Biochemist: What is the target, and how does the starting design sit on it?

Structural biologist: The target is the bacterial protein salmolysin. The design, a 64-residue minibinder with three helices, has no reliably predicted position on it. Every structure and binding effect here is computed rather than measured.

Biochemist: The target sequence is: MLNEKFDRYSFILDQTAKKVKQFAQSSFAEQGFDVTVDQWSVLKTLYETDELSQKELARRCGKDQPTLTRIVDLLLKKGLAERVVSESDRRTLYLHLTPVGKQKVESLSPIVTQIRMKAWEQLTEEDFAHFTRILSKIYNNLNV

The starting binder is: DLSKLSPEERRRLRRELYRAIAEAGSDAEYYRAQFRLFKLTGSFFNDEELRAHVAAYEARRAAQ

Modelled complex:
């Protein structure tokens, strides 16, 4: 219940972000998806970029290397992704989606998009513009 | 209905919206294109390609 007074804007931001992620996780489970929200993020990134090193994939997904490695291993085991060793640098592992992985992303994408859009019900283009501007300004005001 | 687009149609529309963001002639056009892209992809801020097109628009507006 949102009858509690928020005493800091950072608390509202944190709780809202957590609720958005929790809703996505619950919705994936309700749909019977065999991938988690985090695994989906990796699949979609590979789909959009076609082929990436594991280092670059981790950077784009905002995940540390151990976390990404664990997710990639699960995707390999599921036959959704595969590793390719670079001919020019055998220390570089490149990743791409298998045909099954590509098909998985294409079939799930519209459903995942609708799940993501639930939080935006009854919000307008004008609300989006203000939201985008404000969050970007807050983000860019801070160095970490 | 965005849910009925083929994968090829979705990729084509996404590229068009990225271009619309970079080439927008006003803040209104810029945010409209971003909102359409958000509805198409469900992605927000974390898309590196989107950030590049956003940066292109911001650089062009700052030069005006």

What does Phe35Leu do, in the binder's second helix?

Structural biologist: It gives a poorer predicted binder. An aromatic ring becomes a smaller, branched side chain, but neither version docks convincingly, so contacts cannot explain the decline.

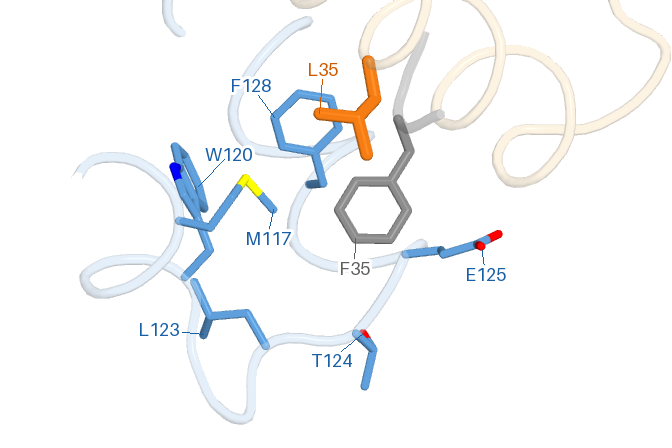
Phe35Leu near target Trp120 and Phe128, with the old side chain gray, the new one orange and target residues blue. Each close-up shows one of several predicted models, with close polar atoms joined by dashes; a bond that most other predictions lack is treated as absent in the text.

Biochemist: And Phe35His?

Structural biologist: The prediction is essentially unchanged. With this smaller, more polar ring, the placement stays uncertain.

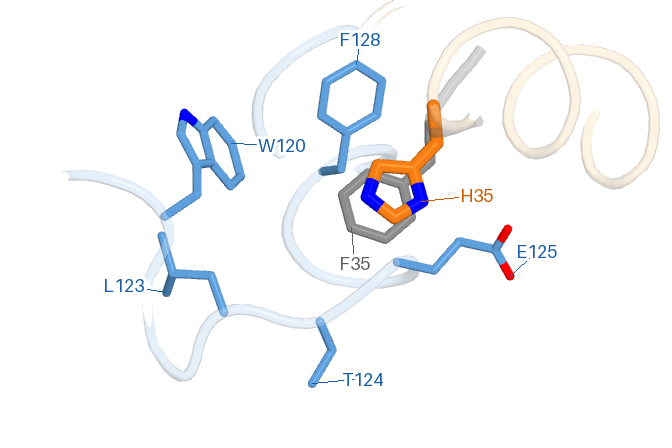
Phe35His near target Trp120, Glu125 and Phe128.

Biochemist: What about Lys39Thr, a turn along that helix?

Structural biologist: It underperforms in silico. A long, positive side chain becomes short and neutral, with no dependable pose to show why that matters.

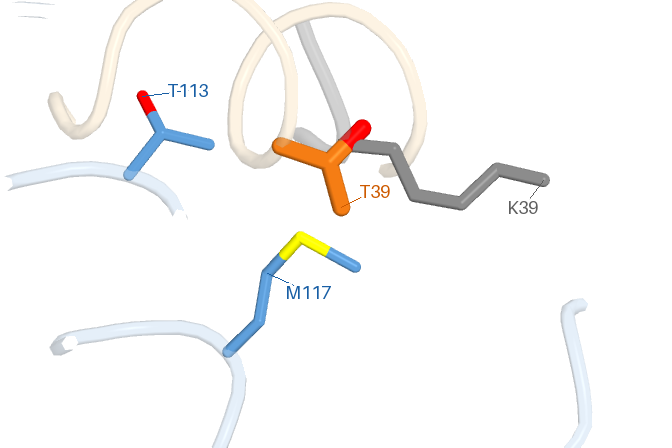
Lys39Thr with target Thr113 and Met117.

Biochemist: Next door, Leu40Phe?

Structural biologist: The model rates it less likely to bind. The added hydrophobic bulk leaves the docking unresolved.

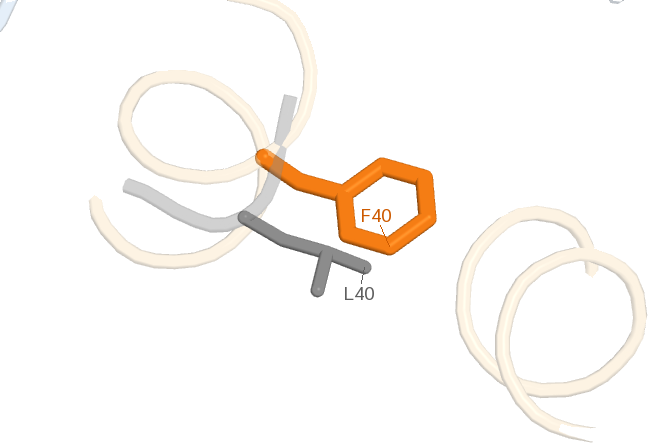
Leu40Phe, with no target residue near enough to draw.

Biochemist: How does Arg11Lys/Gln34Tyr/Gly42Ser/Phe44Met fare?

Structural biologist: It underperforms in silico. The mutations span the first two helices and the following loop. Without a settled pose, none can be singled out, and the starting design remains the running best.

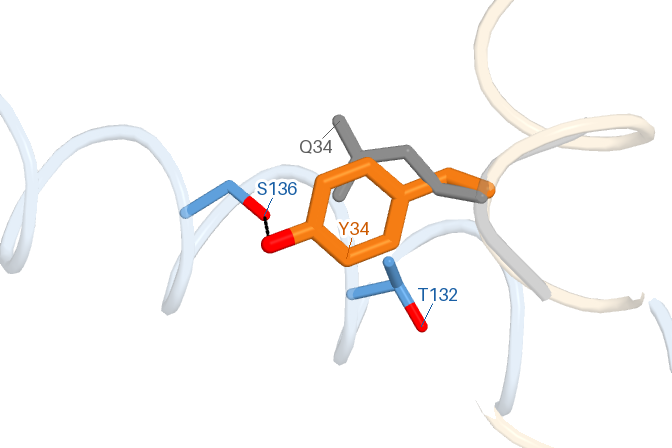
Gln34Tyr near target Thr132 and Ser136, with the old binder overlaid on the new pose.

Biochemist: What happens with Phe35Trp?

Structural biologist: The modelled interface improves, and this becomes the running best. A credible pose appears, with Trp35 resting against target Trp120, Thr124, Glu125 and Phe128. Its broad double ring probably covers this partly aromatic patch in a way that phenylalanine, histidine and leucine cannot.

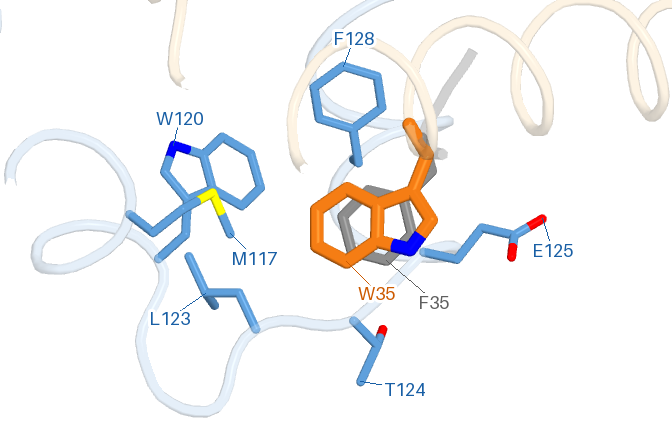
Phe35Trp with target Trp120, Thr124, Glu125 and Phe128.

Biochemist: On that background, Arg11Asn in the first helix?

Structural biologist: It is a better predicted binder and is carried forward. Arg11 only grazes target Tyr47, whereas Asn11 packs against it and forms a hydrogen bond. The short amide seems well matched to the distance.

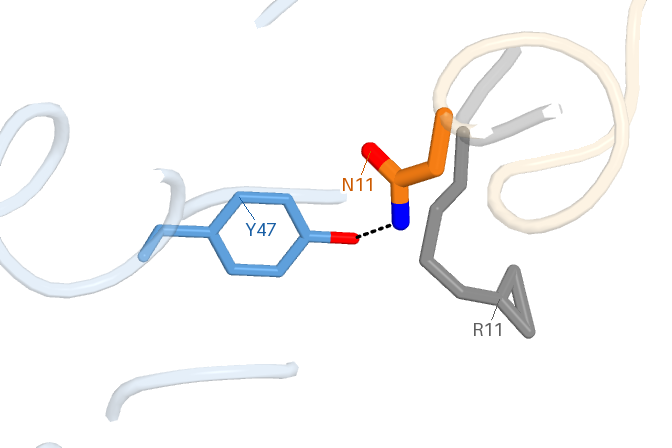
Arg11Asn with target Tyr47.

Biochemist: What about Gly42Ala, in the loop after the second helix?

Structural biologist: It is far less likely to bind, by the model. Gly42 brushes target Thr113 and Arg116, and with alanine the binder loses its defined placement. The loop may need a backbone shape that favors glycine, or there may be no room for a methyl group.

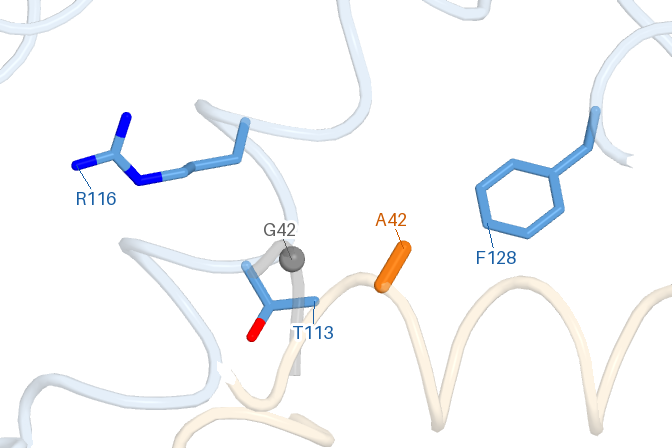
Gly42Ala overlaid on the earlier pose, with target Thr113, Arg116 and Phe128.

Biochemist: And Arg14Tyr/Tyr31Phe/Phe44Met/Arg51Phe?

Structural biologist: The modelled interface deteriorates sharply, leaving no trustworthy pose. In the running best, Arg14 lies against target Glu48, Tyr31 against Ala129, Thr132 and Arg133, and Phe44 against Phe128, Phe131, Thr132 and Leu135. Arg51 sits near the like-charged target Arg59. Disturbing several packing sites may outweigh any relief of repulsion, but the effects cannot be separated.

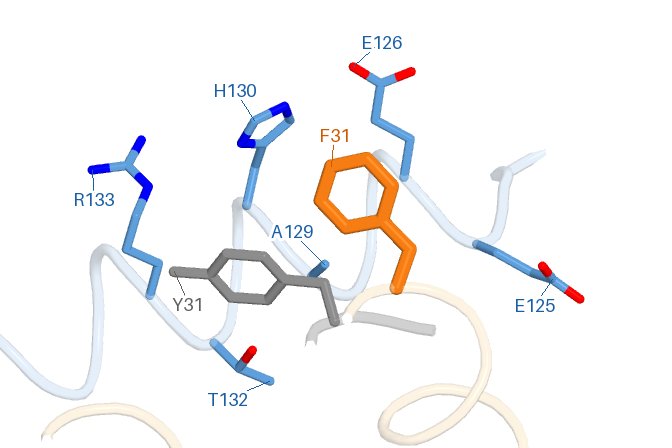
Tyr31Phe with target Ala129, Thr132 and Arg133.

Biochemist: What does Arg14Met do alone?

Structural biologist: It underperforms in silico. Methionine still touches target Glu48, and binder Arg51 even loses its close approach to target Arg59. A positive charge may simply suit the acidic Glu48 better, although no salt bridge is predicted there.

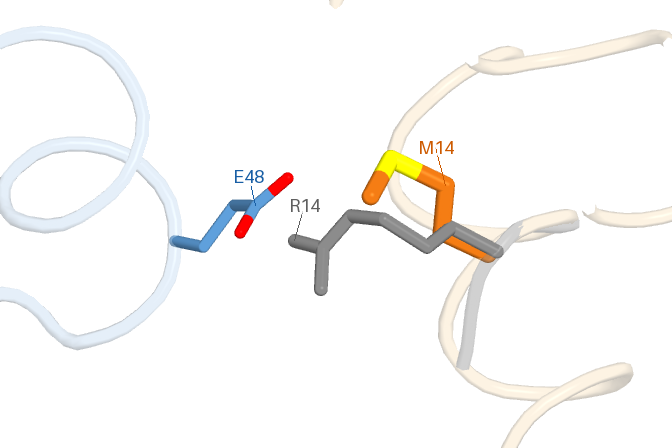
Arg14Met with target Glu48.

Biochemist: In the third helix, Glu48Asp/Leu50Ile/Ala56Arg/Tyr57Phe?

Structural biologist: This outperforms the running best in silico and replaces it. Arg56 reaches target Thr49, which alanine does not. Binder His53 now meets target Glu48, and binder Arg60 forms a salt bridge with target Asp50.

There are costs. Shortening binder Glu48 gives up a salt bridge to target Arg59 and packing on target Arg60, while Tyr31 and Phe44 shed some packing. Positions 50 and 57 make no lasting contact before or after. The gain belongs to the set as a whole.

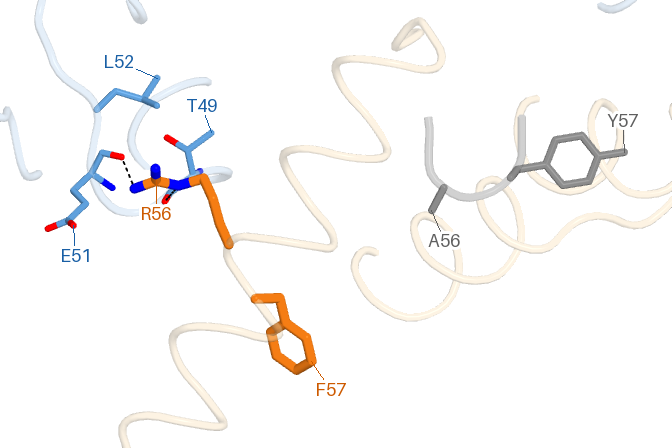
Ala56Arg and Tyr57Phe near target Thr49, Glu51 and Leu52, with the old binder overlaid on the new pose.

Biochemist: What about Pro7Arg, in the first helix?

Structural biologist: It is a much poorer predicted binder. Arginine keeps proline's packing on target Glu106 and adds a salt bridge, and binder Tyr31 regains target Arg133. However, Asn11 loses both its hydrogen bond and its packing with target Tyr47, which apparently matter more.

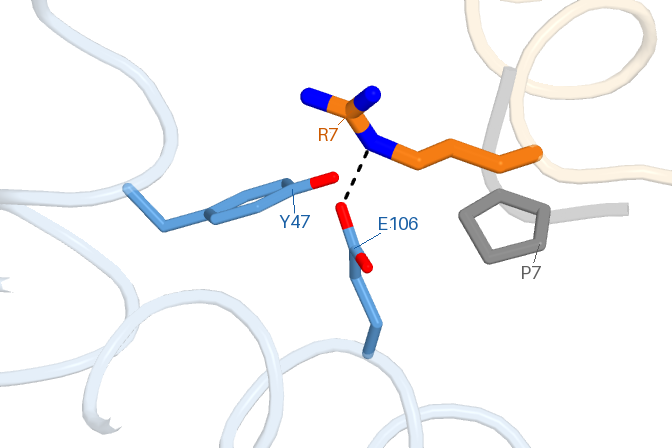
Pro7Arg with target Tyr47 and Glu106.

Biochemist: And Arg56Gln, in the third helix?

Structural biologist: The modelled interface holds about level, so Arg56 stays. Glutamine still packs against target Thr49 and adds a hydrogen bond to its backbone. A positive charge appears unnecessary here.

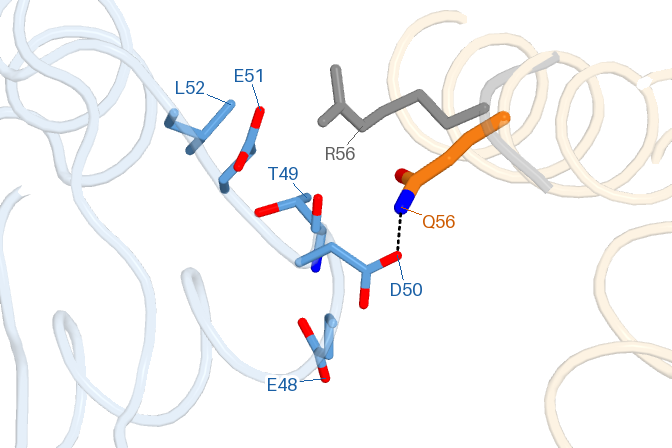
Arg56Gln with target residues Glu48 to Leu52.

Biochemist: How does Pro7Glu compare?

Structural biologist: The modelled interface deteriorates. Glu7 hydrogen-bonds to target Tyr47, but its contact with target Glu106 puts negative charges together, and Asn11 stops packing on Tyr47. Both replacements for proline disturb Asn11, suggesting that the compact ring helps seat this helix.

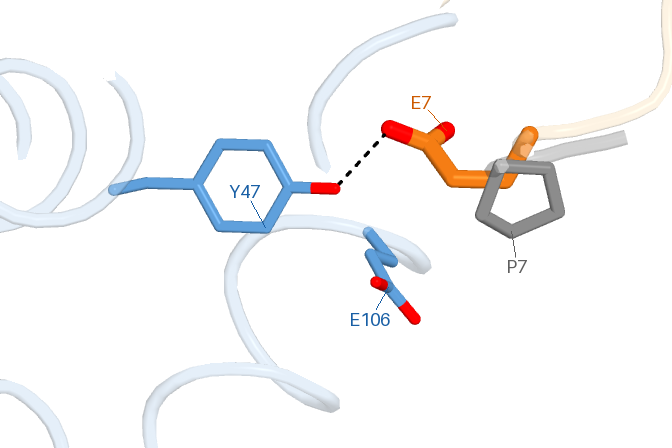
Pro7Glu with target Tyr47 and Glu106.

Biochemist: What comes of Asn11Arg/Ile50Leu/Arg56Glu/Phe57Tyr?

Structural biologist: It underperforms badly in silico. Position 11 trades its hold on target Tyr47 for a salt bridge with Glu106. Glu56 still touches target Thr49, positions 50 and 57 remain unengaged, and Tyr31 regains target Thr132. Losing Asn11 is a plausible cause, given the earlier Arg11Asn round, but this combination does not isolate it.

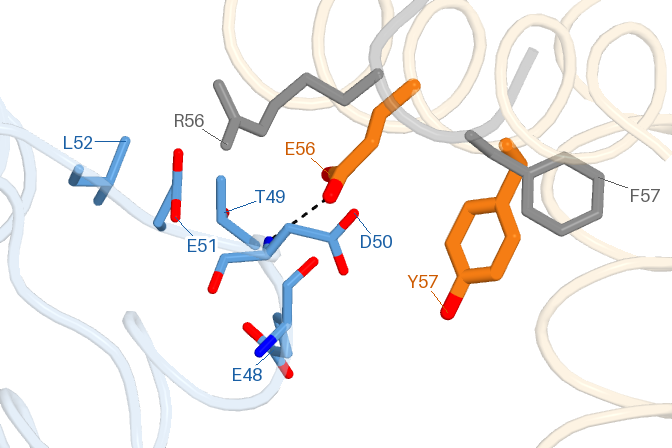
Arg56Glu and Phe57Tyr with target residues Glu48 to Leu52.

Biochemist: And Arg32Tyr, in the second helix?

Structural biologist: The model finds it far less likely to bind. Arg32 packs against target Glu125 and forms a salt bridge with it, while the tyrosine variant has no reliable pose. That charge pair probably helps anchor the helix beside Trp35.

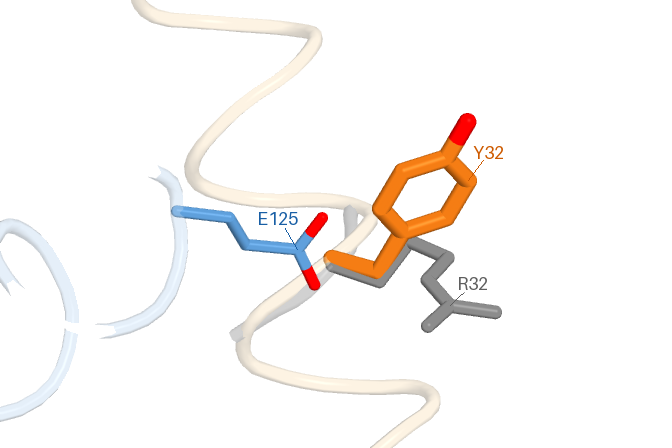
Arg32Tyr overlaid on the earlier pose, with target Glu125.

Biochemist: What does Asp47Gln do, in the third helix?

Structural biologist: The modelled interface improves, giving a new running best. Asp47 has no persistent contact, and Gln47 only skims target Arg59, Gly62 and Tyr139, but the pose shifts. Binder Phe44 picks up target Trp120 and Phe131, and Phe45 picks up Thr132. Binder His53 leaves target Glu48, and binder Arg60 loses its salt bridge to Asp50. The benefit probably comes from this repacking, though glutamine's faint contacts do not explain the shift.

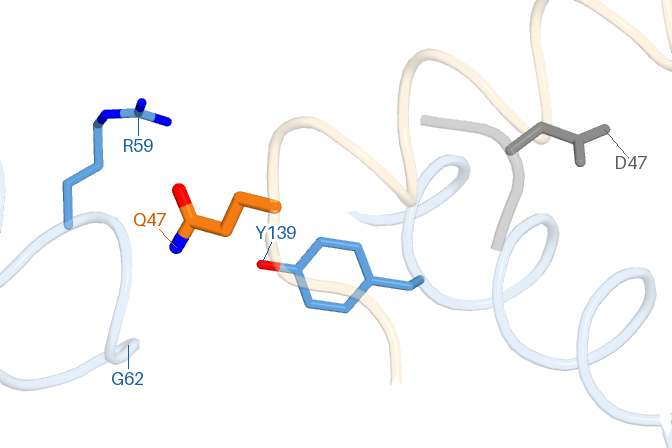
Asp47Gln with target Arg59, Gly62 and Tyr139, with the old binder overlaid on the new pose.

Biochemist: Which design is best overall?

Structural biologist: That one, carrying Arg11Asn/Phe35Trp/Asp47Gln/Glu48Asp/Leu50Ile/Ala56Arg/Tyr57Phe. It is a far better predicted binder than the start, with a confidently modelled interface.

Its sequence is: DLSKLSPEERNRLRRELYRAIAEAGSDAEYYRAQWRLFKLTGSFFNQDEIRAHVARFEARRAAQ

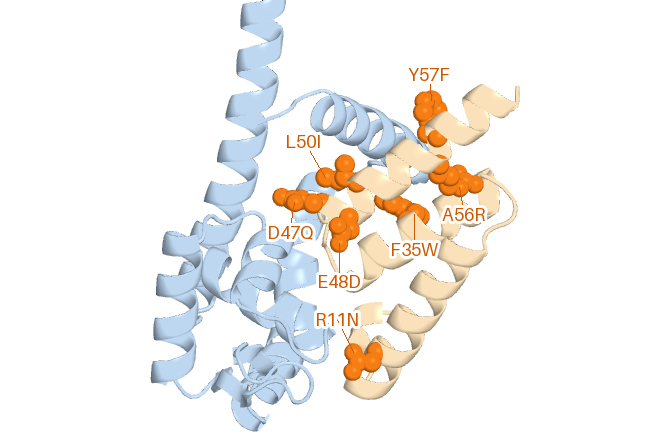
The final complex, with the target pale blue, the binder pale orange and side chains that differ from the start as orange spheres.

Biochemist: So what does this target want from a binder?

Structural biologist: The predictions favor aromatic packing around target Trp120 and Phe128. Binder Trp35 has the clearest support, and Phe38 and Phe44 share that surface. Alongside, they favor positive Arg32 against target Glu125 and glycine at loop position 42. In the first helix, they favor compact Pro7 against target Glu106, the short amide of Asn11 on Tyr47, and Arg14 beside Glu48.

With neutral Gln47, the third helix lays Ile50, Val54 and Phe57 along the target's Arg133 to Asn140 stretch, and His53 hydrogen-bonds to Thr132. Binder Asp48 and Glu58 form salt bridges with target Arg59 and Lys137, respectively. These contacts are not tested individually in this pose, and like charges remain close between binder Asp48 and target Glu56, and between binder Arg51 and target Arg59.

The predictions argue against smaller side chains at 35, an added methyl at 42, losing the arginines at 14 or 32, and gaining a salt bridge to target Glu106 at the expense of the hold on Tyr47.